Biochemist: Our target is an exonuclease domain-containing protein from the Microgenomates group, possibly just one domain of it. The binder is a nanobody, numbered sequentially rather than by an antibody scheme.

Target sequence: MTYSFVDIETTGTSTRHDRIIEIGILRVENDKIVKKYNQLINPETHVSPFITQITGIIPDDLEDAPTFEIVKDEVYELLRDSIFVAHNVRFDHGFLKNEFKRFDMQFSMKQLCTVRLSRTLFPEHRHHNLDAIIERFNITCTN

Starting nanobody: DVQLVESGGGLVQPGGSLRLSCAASESFFIFGSLAWYRQGPGEQRELVAVITYNGRPYYADSVKGRFTISRDNAKNMVYLLMSNLRPEDTAVYYCNRGRNAPWGQGTQVTVSS

Here is the predicted structure of the unmutated complex.
Amino acid sequence: MTYSFVDIETTGTSTRHDRIIEIGILRVENDKIVKKYNQLINPETHVSPFITQITGIIPDDLEDAPTFEIVKDEVYELLRDSIFVAHNVRFDHGFLKNEFKRFDMQFSMKQLCTVRLSRTLFPEHRHHNLDAIIERFNITCTN
Amino acid sequence: DVQLVESGGGLVQPGGSLRLSCAASESFFIFGSLAWYRQGPGEQRELVAVITYNGRPYYADSVKGRFTISRDNAKNMVYLLMSNLRPEDTAVYYCNRGRNAPWGQGTQVTVSS
């Protein structure tokens, strides 16, 4: 079973008007980490000081970074053939769907809440350490 | 956490060449884009070159035509080939994914006149 844990940072909360500025992907195959990918992405637009404050991502780093157009193919290849897992999975998946749509690429993956995934990945853990994993991801499953 | 380790620096005469290397501590870690920075004596750290995962390079104007950034994804390595070195290229060179990520020790390049 292949899972991709995805976390993004964005210029705001609107999938239509805002852009991804950072993506992290942790690809897990058969309970083993096989890939860990981190990428800053130039949103080609202004980033408010509020976003810098909450994310720690400074505008100079984004200016130095590639655009989504440049990284879209490598991001797609890292995510394909996996279950898409995120804290707010509709948010992260929705942003990626819109970024790919700008370049006429279809992006739709099977989605999973991280609470459910924790129990699937660590079935032999019979004590309450699942709550620690949930707290690490700061997760509430909204679906 | 993955650490980035720079190597390959040294003392070279003007017009000489060096190749710098950047390696991740963990083989499963994929650098997305990776950048080389340098910091000369008394100067601020400046961007030198960037390479994307798929090998697309970008260069500061001061090094265009002299420096070549490359990568070998099978070995999880990024390189900076520096040719026609000048005294003003003297600096500590760092590889990093961004300025706010943790910095390694860097590798010293000294071009003596």
């Amino acid at each position: 079973m292949t899972y991709s844990f995805v976390d993004i940072e964005t210029t705001g909360t609107s999938t239509r008007h805002d852009r991804i500025i950072e993506i992290g992907i942790l690809r897990v195959e058969n309970d083993k980490i096989v890939k860990k990918y981190n990428q800053l992405i130039n949103p080609e637009t202004h980033v408010s000081p509020f976003i810098t404050q909450i994310t720690g991502i400074i505008p100079d780093d984004l200016e130095d970074a590639p655009t989504f157009e440049i990284v879209k193919d490598e991001v797609y290849e890292l995510l394909r053939d996996s279950i898409f897992v995120a804290h707010n999975v509709r948010f992260d998946h929705g942003f990626l769907k819109n970024e790919f749509k700008r370049f006429d690429m279809q992006f739709s993956m099977k989605q999973l809440c991280t609470v459910r995934l924790s129990r699937t990945l660590f079935p032999e853990h019979r004590h309450h350490n699942l709550d620690a994993i949930i707290e690490r991801f700061n997760i509430t499953c909204t679906n | 956490d993955v650490q980035l380790v720079e190597s390959g620096g040294g003392l070279v005469q003007p017009g000489g060449s060096l190749r710098l290397s950047c390696a991740a501590s963990e083989s499963f870690f994929i650098f997305g884009s990776l950048a080389w920075y340098r910091q000369g004596p008394g100067e601020q750290r400046e961007l030198v070159a960037v390479i994307t995962y798929n090998g697309r390079p970008y260069y500061a104007d001061s090094v265009k035509g002299r420096f070549t950034i490359s990568r070998d994804n099978a070995k999880n390595m990024v390189y900076l080939l520096m040719s026609n070195l000048r005294p003003e290229d003297t600096a500590v060179y760092y590889c990093n994914r961004g300025r706010n990520a943790p910095w390694g020790q860097g590798t010293q390049v000294t071009v003596s006149s």

Where is the site?

Structural biologist: It spans a target strand around K35 to Q39, a stretch from I58 to P66, and a helix bearing I70 and E74. Every structure and binding effect here is computed, not measured.

Biochemist: Is the nanobody variant T52→D/Y58→H an improvement over the start?

Structural biologist: No, it's predicted to be a large step backward. In CDR2, T52 originally rests against target P66, and Y58 against target I70. The variant has no reliable placement. A charge beside proline may be costly, but either edit could be responsible.

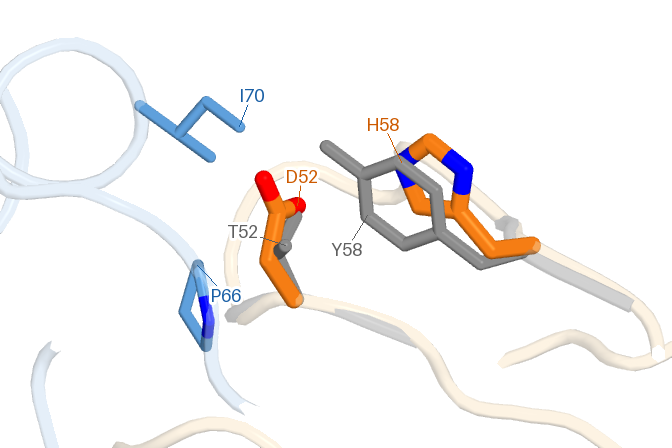
T52→D/Y58→H overlaid on the earlier pose near target P66 and I70, with old side chains gray, new ones orange and target residues blue. In every panel, a dashed line is a polar contact in that particular model; the text counts only contacts that most of the models share.

Biochemist: Might G32→W/N100→S bind more poorly?

Structural biologist: Yes, much poorer binding is expected. Binder G32 grazes target Y37 to Q39, while N100 in CDR3 touches target I58 and hydrogen-bonds to G56 and D61. No convincing pose emerges, perhaps because tryptophan cannot fit where glycine does.

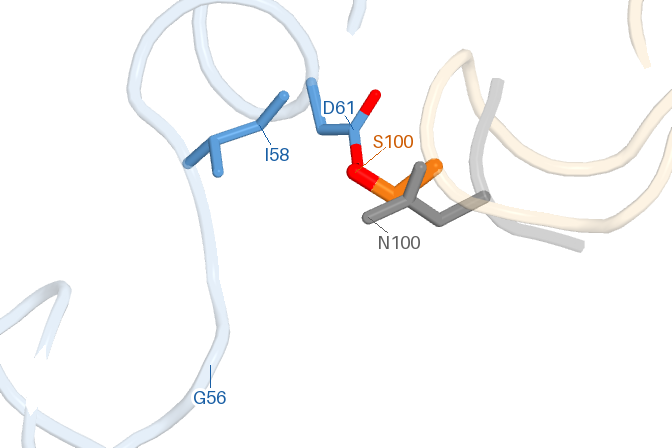
N100→S near target G56, I58 and D61.

Biochemist: Does I30→L/R99→Y cost us anything?

Structural biologist: Yes, predicted binding falls sharply. Binder I30 lies along the target strand, and R99 forms a salt bridge with target D64. Tyrosine cannot supply that charge, a plausible cause, though the edits are paired and the new pose is uncertain.

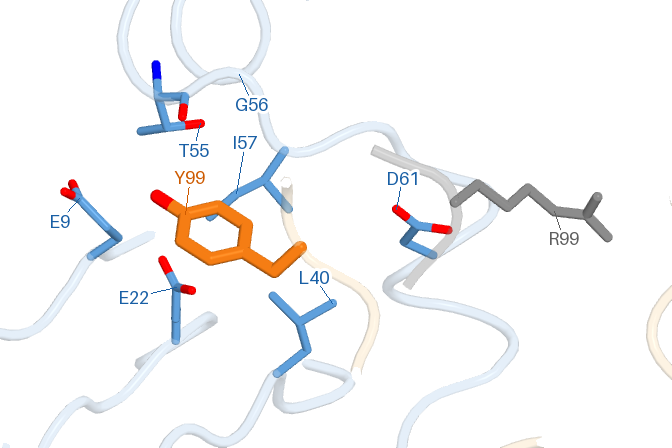
R99→Y overlaid on the earlier pose near target E22, G56 and D61.

Biochemist: Could N100→S alone weaken the interaction?

Structural biologist: Unlikely; it's predicted to strengthen it, and this becomes the parent sequence. Serine gives up target G56 and I58, keeps the backbone bond to D61, and adds a side-chain hydrogen bond there. A short hydroxyl seems to suit that carboxylate. The binder's framework Y37 also gains a hydrogen bond to target D64. This points to G32→W as the earlier pair's problem.

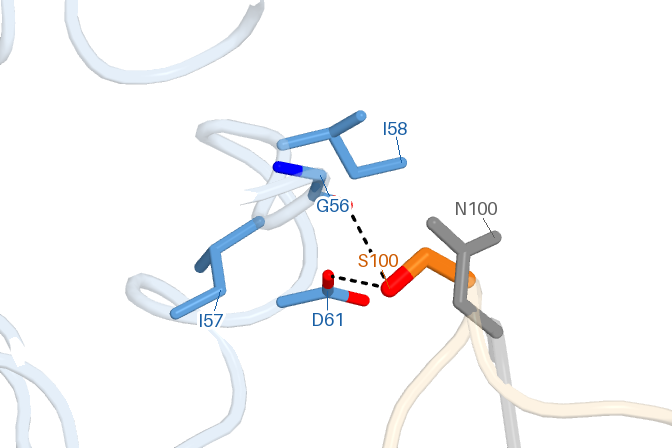
N100→S beside target G56, I57, I58 and D61.

Biochemist: Up, down or flat: how does F29→I/Y53→K affect binding?

Structural biologist: Far down, by prediction. Binder F29 only brushes target K36, whereas Y53 lies against target Y37 and E74. Losing that ring may matter more, but there is no dependable pose to check.

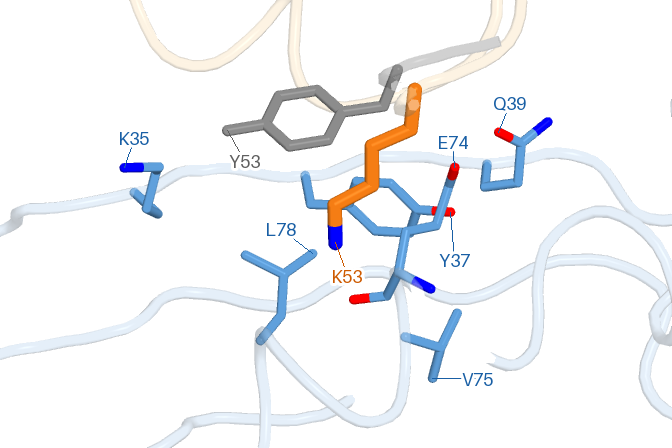
Y53→K overlaid on the earlier pose near target K35, Y37 and E74.

Biochemist: Is F29→D/I30→V an upgrade or a downgrade?

Structural biologist: A predicted upgrade, and both edits join the parent sequence. The old CDR1 residues skim target K36, and neither replacement holds a lasting contact. Binder N54 gains contact with target E74, while F28 loses target C141. Aspartate may suit the nearby target lysines, but the contacts don't clearly explain the gain.

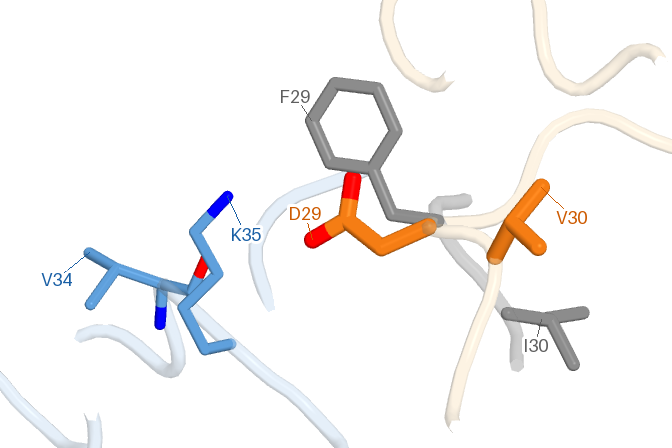
F29→D/I30→V near target V34 and K35, with the old binder overlaid on the new pose.

Biochemist: Is F31→Y/R99→L an improvement over the parent sequence?

Structural biologist: No, it's modelled as a major setback, without a trustworthy pose. Binder F31 only lightly meets the target strand. Leucine at 99, like tyrosine, cannot form the salt bridge to target D64, which again suggests the arginine matters without isolating it.

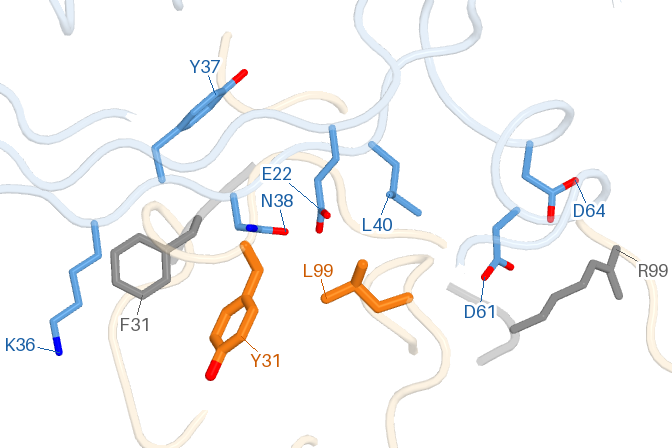
F31→Y/R99→L overlaid on the earlier pose near target K36, N38, D61 and D64.

Biochemist: Might Y53→F/Y58→A bind more poorly?

Structural biologist: Yes, poorer binding is expected. Phenylalanine still meets target Y37 but lacks the hydroxyl that bonds to target K35. Alanine loses the contacts with target P66 and I70. Either loss could contribute, and binder F28 newly touching target K36 doesn't compensate.

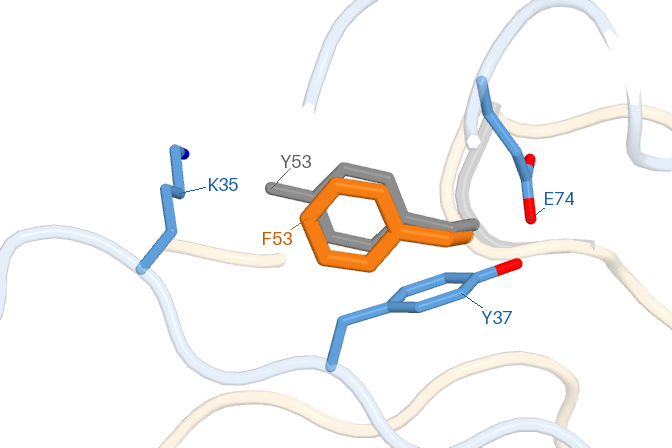
Y53→F beside target K35, Y37 and E74.

Biochemist: Does F31→P/G32→Q cost us any binding?

Structural biologist: Yes, a great deal in the prediction. Both original residues sit lightly along the target strand, and the variant cannot be placed with confidence. Proline removes a backbone hydrogen-bond donor and glutamine adds bulk, so either might spoil CDR1's approach.

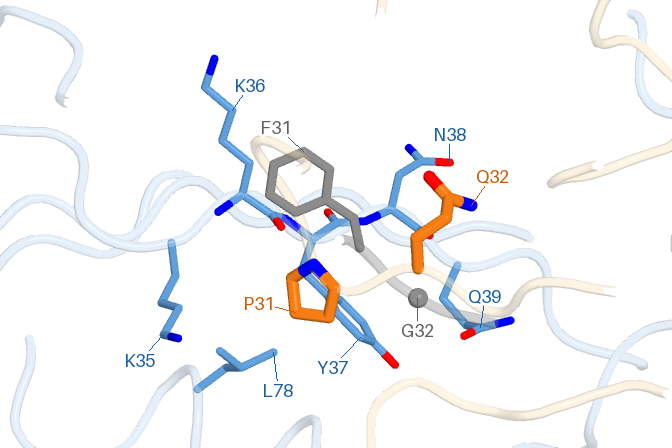
F31→P/G32→Q overlaid on the earlier pose along target K35 to Q39.

Biochemist: Could N54→S/Y58→Q weaken the interaction?

Structural biologist: Unlikely; stronger binding is predicted, and both edits enter the parent sequence. Serine keeps asparagine's contacts with target E74 and adds a side-chain hydrogen bond to it. Glutamine has only slight contact with target P66 and I70, so the ring at 58 is dispensable here. Another hydroxyl meeting a carboxylate may explain the gain, though neither edit appears alone.

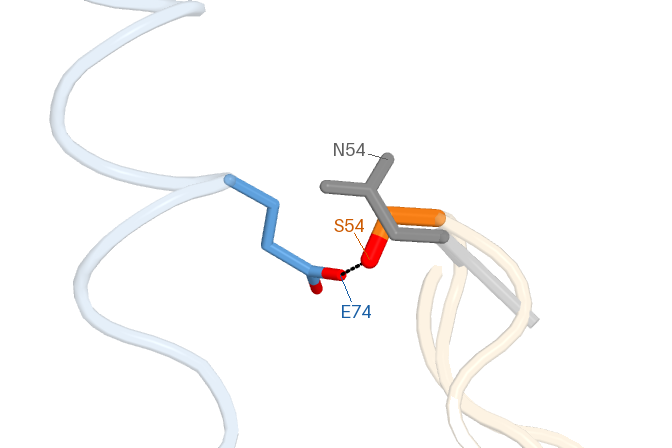
N54→S beside target E74.

Biochemist: Up, down or flat for G98→R?

Structural biologist: Steeply down, as computed. Binder G98 just brushes target D61, yet arginine yields no credible pose despite that nearby acid. Presumably CDR3 needs glycine's small size or backbone flexibility here.

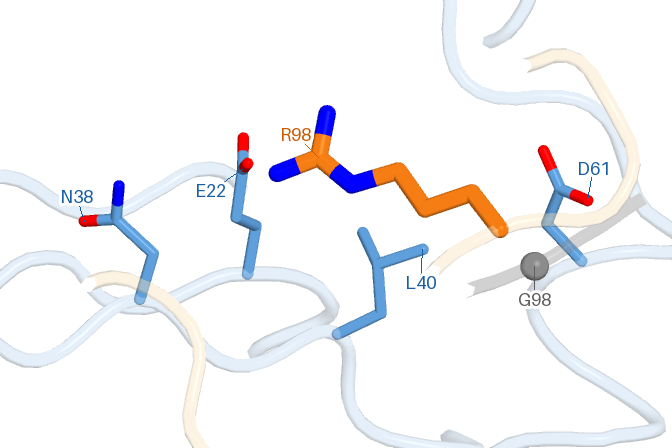
G98→R overlaid on the earlier pose near target E22, N38, L40 and D61.

Biochemist: Is F31→L/G98→R an upgrade or a downgrade?

Structural biologist: A large predicted downgrade. The original residues make glancing contact with target N38 and D61, respectively, and the variant's placement is unresolved. G98→R alone is enough for such a drop, so this says little about leucine.

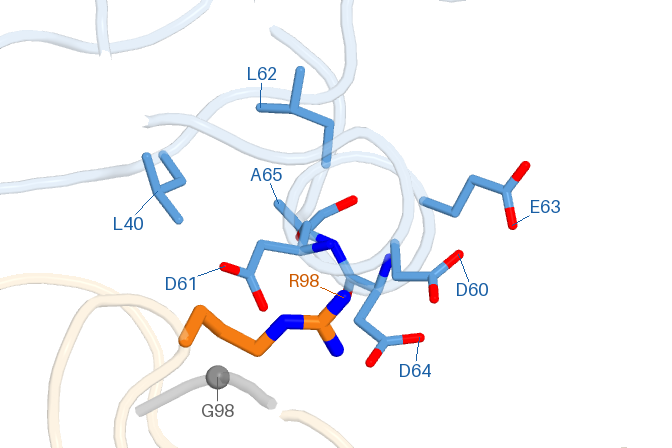
G98→R overlaid on the earlier pose near target D60 to A65.

Biochemist: Is F31→L/Y53→W an improvement?

Structural biologist: No, it's predicted to be on par, so the parent sequence stays. Where F31 only skims target N38, leucine lies along K35 to Y37 and pairs its backbone with K36 and N38. Tryptophan keeps target Y37 and adds K35, E74 and L78. Why the broader contact brings no gain is unclear.

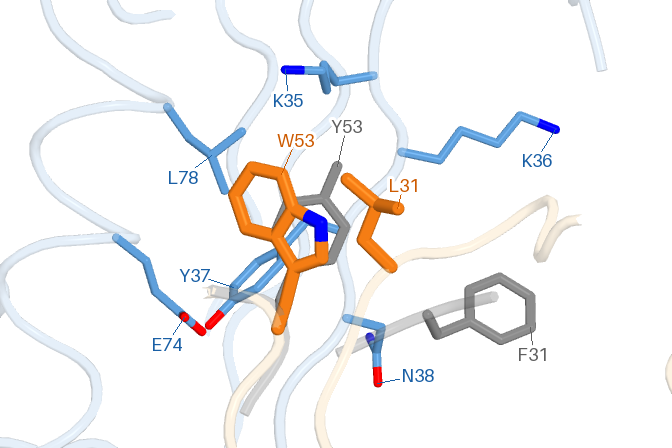
F31→L/Y53→W near target K35 to N38, E74 and L78.

Biochemist: Might S33→A/R56→S bind more poorly?

Structural biologist: Yes, weaker binding is expected. Alanine retains target P66 and the backbone bond to Q39, but loses serine's side-chain bond to Q39. Binder R56 leans on target I70 and hydrogen-bonds to its backbone, which the shorter serine doesn't do. Either loss may matter, despite a new salt bridge from binder D29 to target K35.

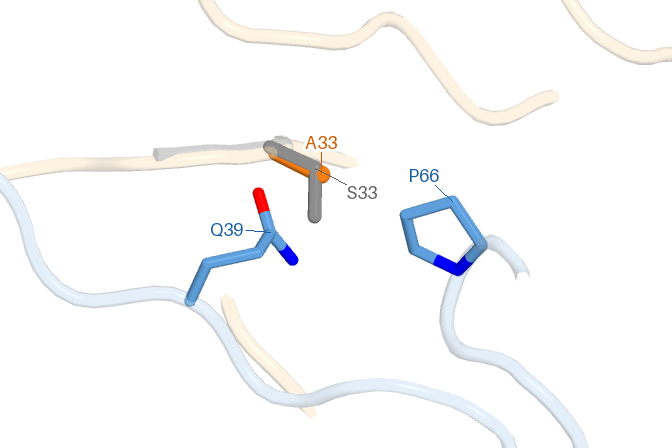
S33→A beside target Q39 and P66.

Biochemist: Does V50→N cost us anything?

Structural biologist: Yes, predicted binding drops. Binder V50 sits at the fringe of target D64 and P66, and asparagine adds a hydrogen bond to the D64 backbone. Binder Q58 also settles against target I70. Perhaps stripping water from the amide costs more than those contacts repay.

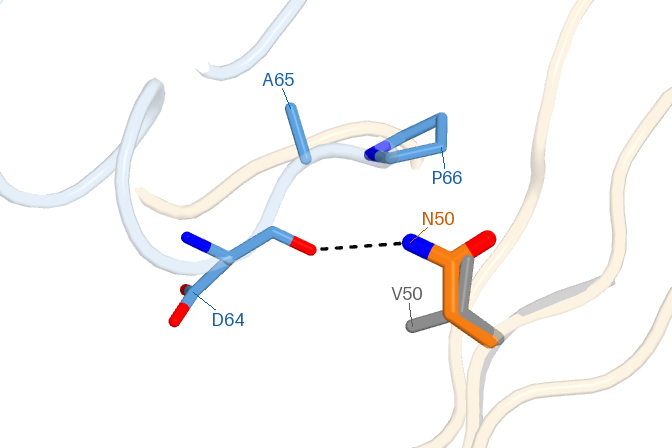
V50→N beside target D64, A65 and P66.

Biochemist: Which design is best overall?

Structural biologist: The one carrying F29→D/I30→V/N54→S/Y58→Q/N100→S. It is predicted to bind far better than the start, with a confidently modelled interface.

Its sequence: DVQLVESGGGLVQPGGSLRLSCAASESFDVFGSLAWYRQGPGEQRELVAVITYSGRPQYADSVKGRFTISRDNAKNMVYLLMSNLRPEDTAVYYCNRGRSAPWGQGTQVTVSS

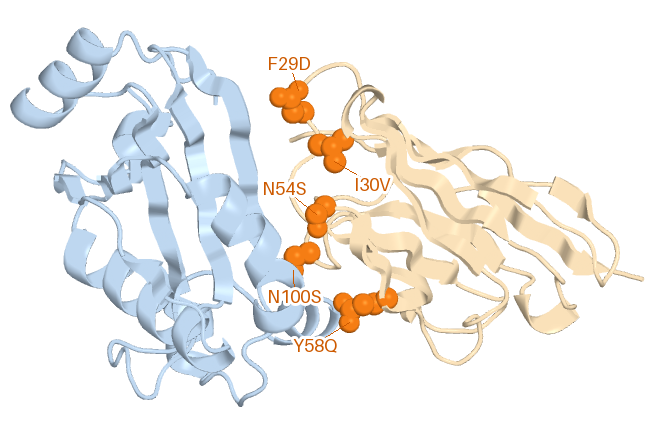
The whole final complex, with the target pale blue, the binder pale orange and side chains that differ from the start as orange spheres.

Biochemist: So what does this target want from a binder?

Structural biologist: The predictions favor well-placed partners for its acidic residues: binder S100 for target D61, binder T52 and S54 for target E74, and binder R99 and Y37 for target D64, which framework L47 also touches. Along the strand, they favor binder G32 pairing backbones with target N38, the S33 hydroxyl at target Q39, and an aromatic residue at 53 against target Y37. Binder S33 and T52 cover target P66, while the long R56 reaches target I70.

They disfavor bulk at binder G32 or G98 and asparagine at 50. Paired edits also caution against removing R99's charge, or introducing aspartate at 52 or lysine at 53. Extra contacts alone don't ensure better predicted binding; small hydroxyls facing the target's carboxylates look more promising.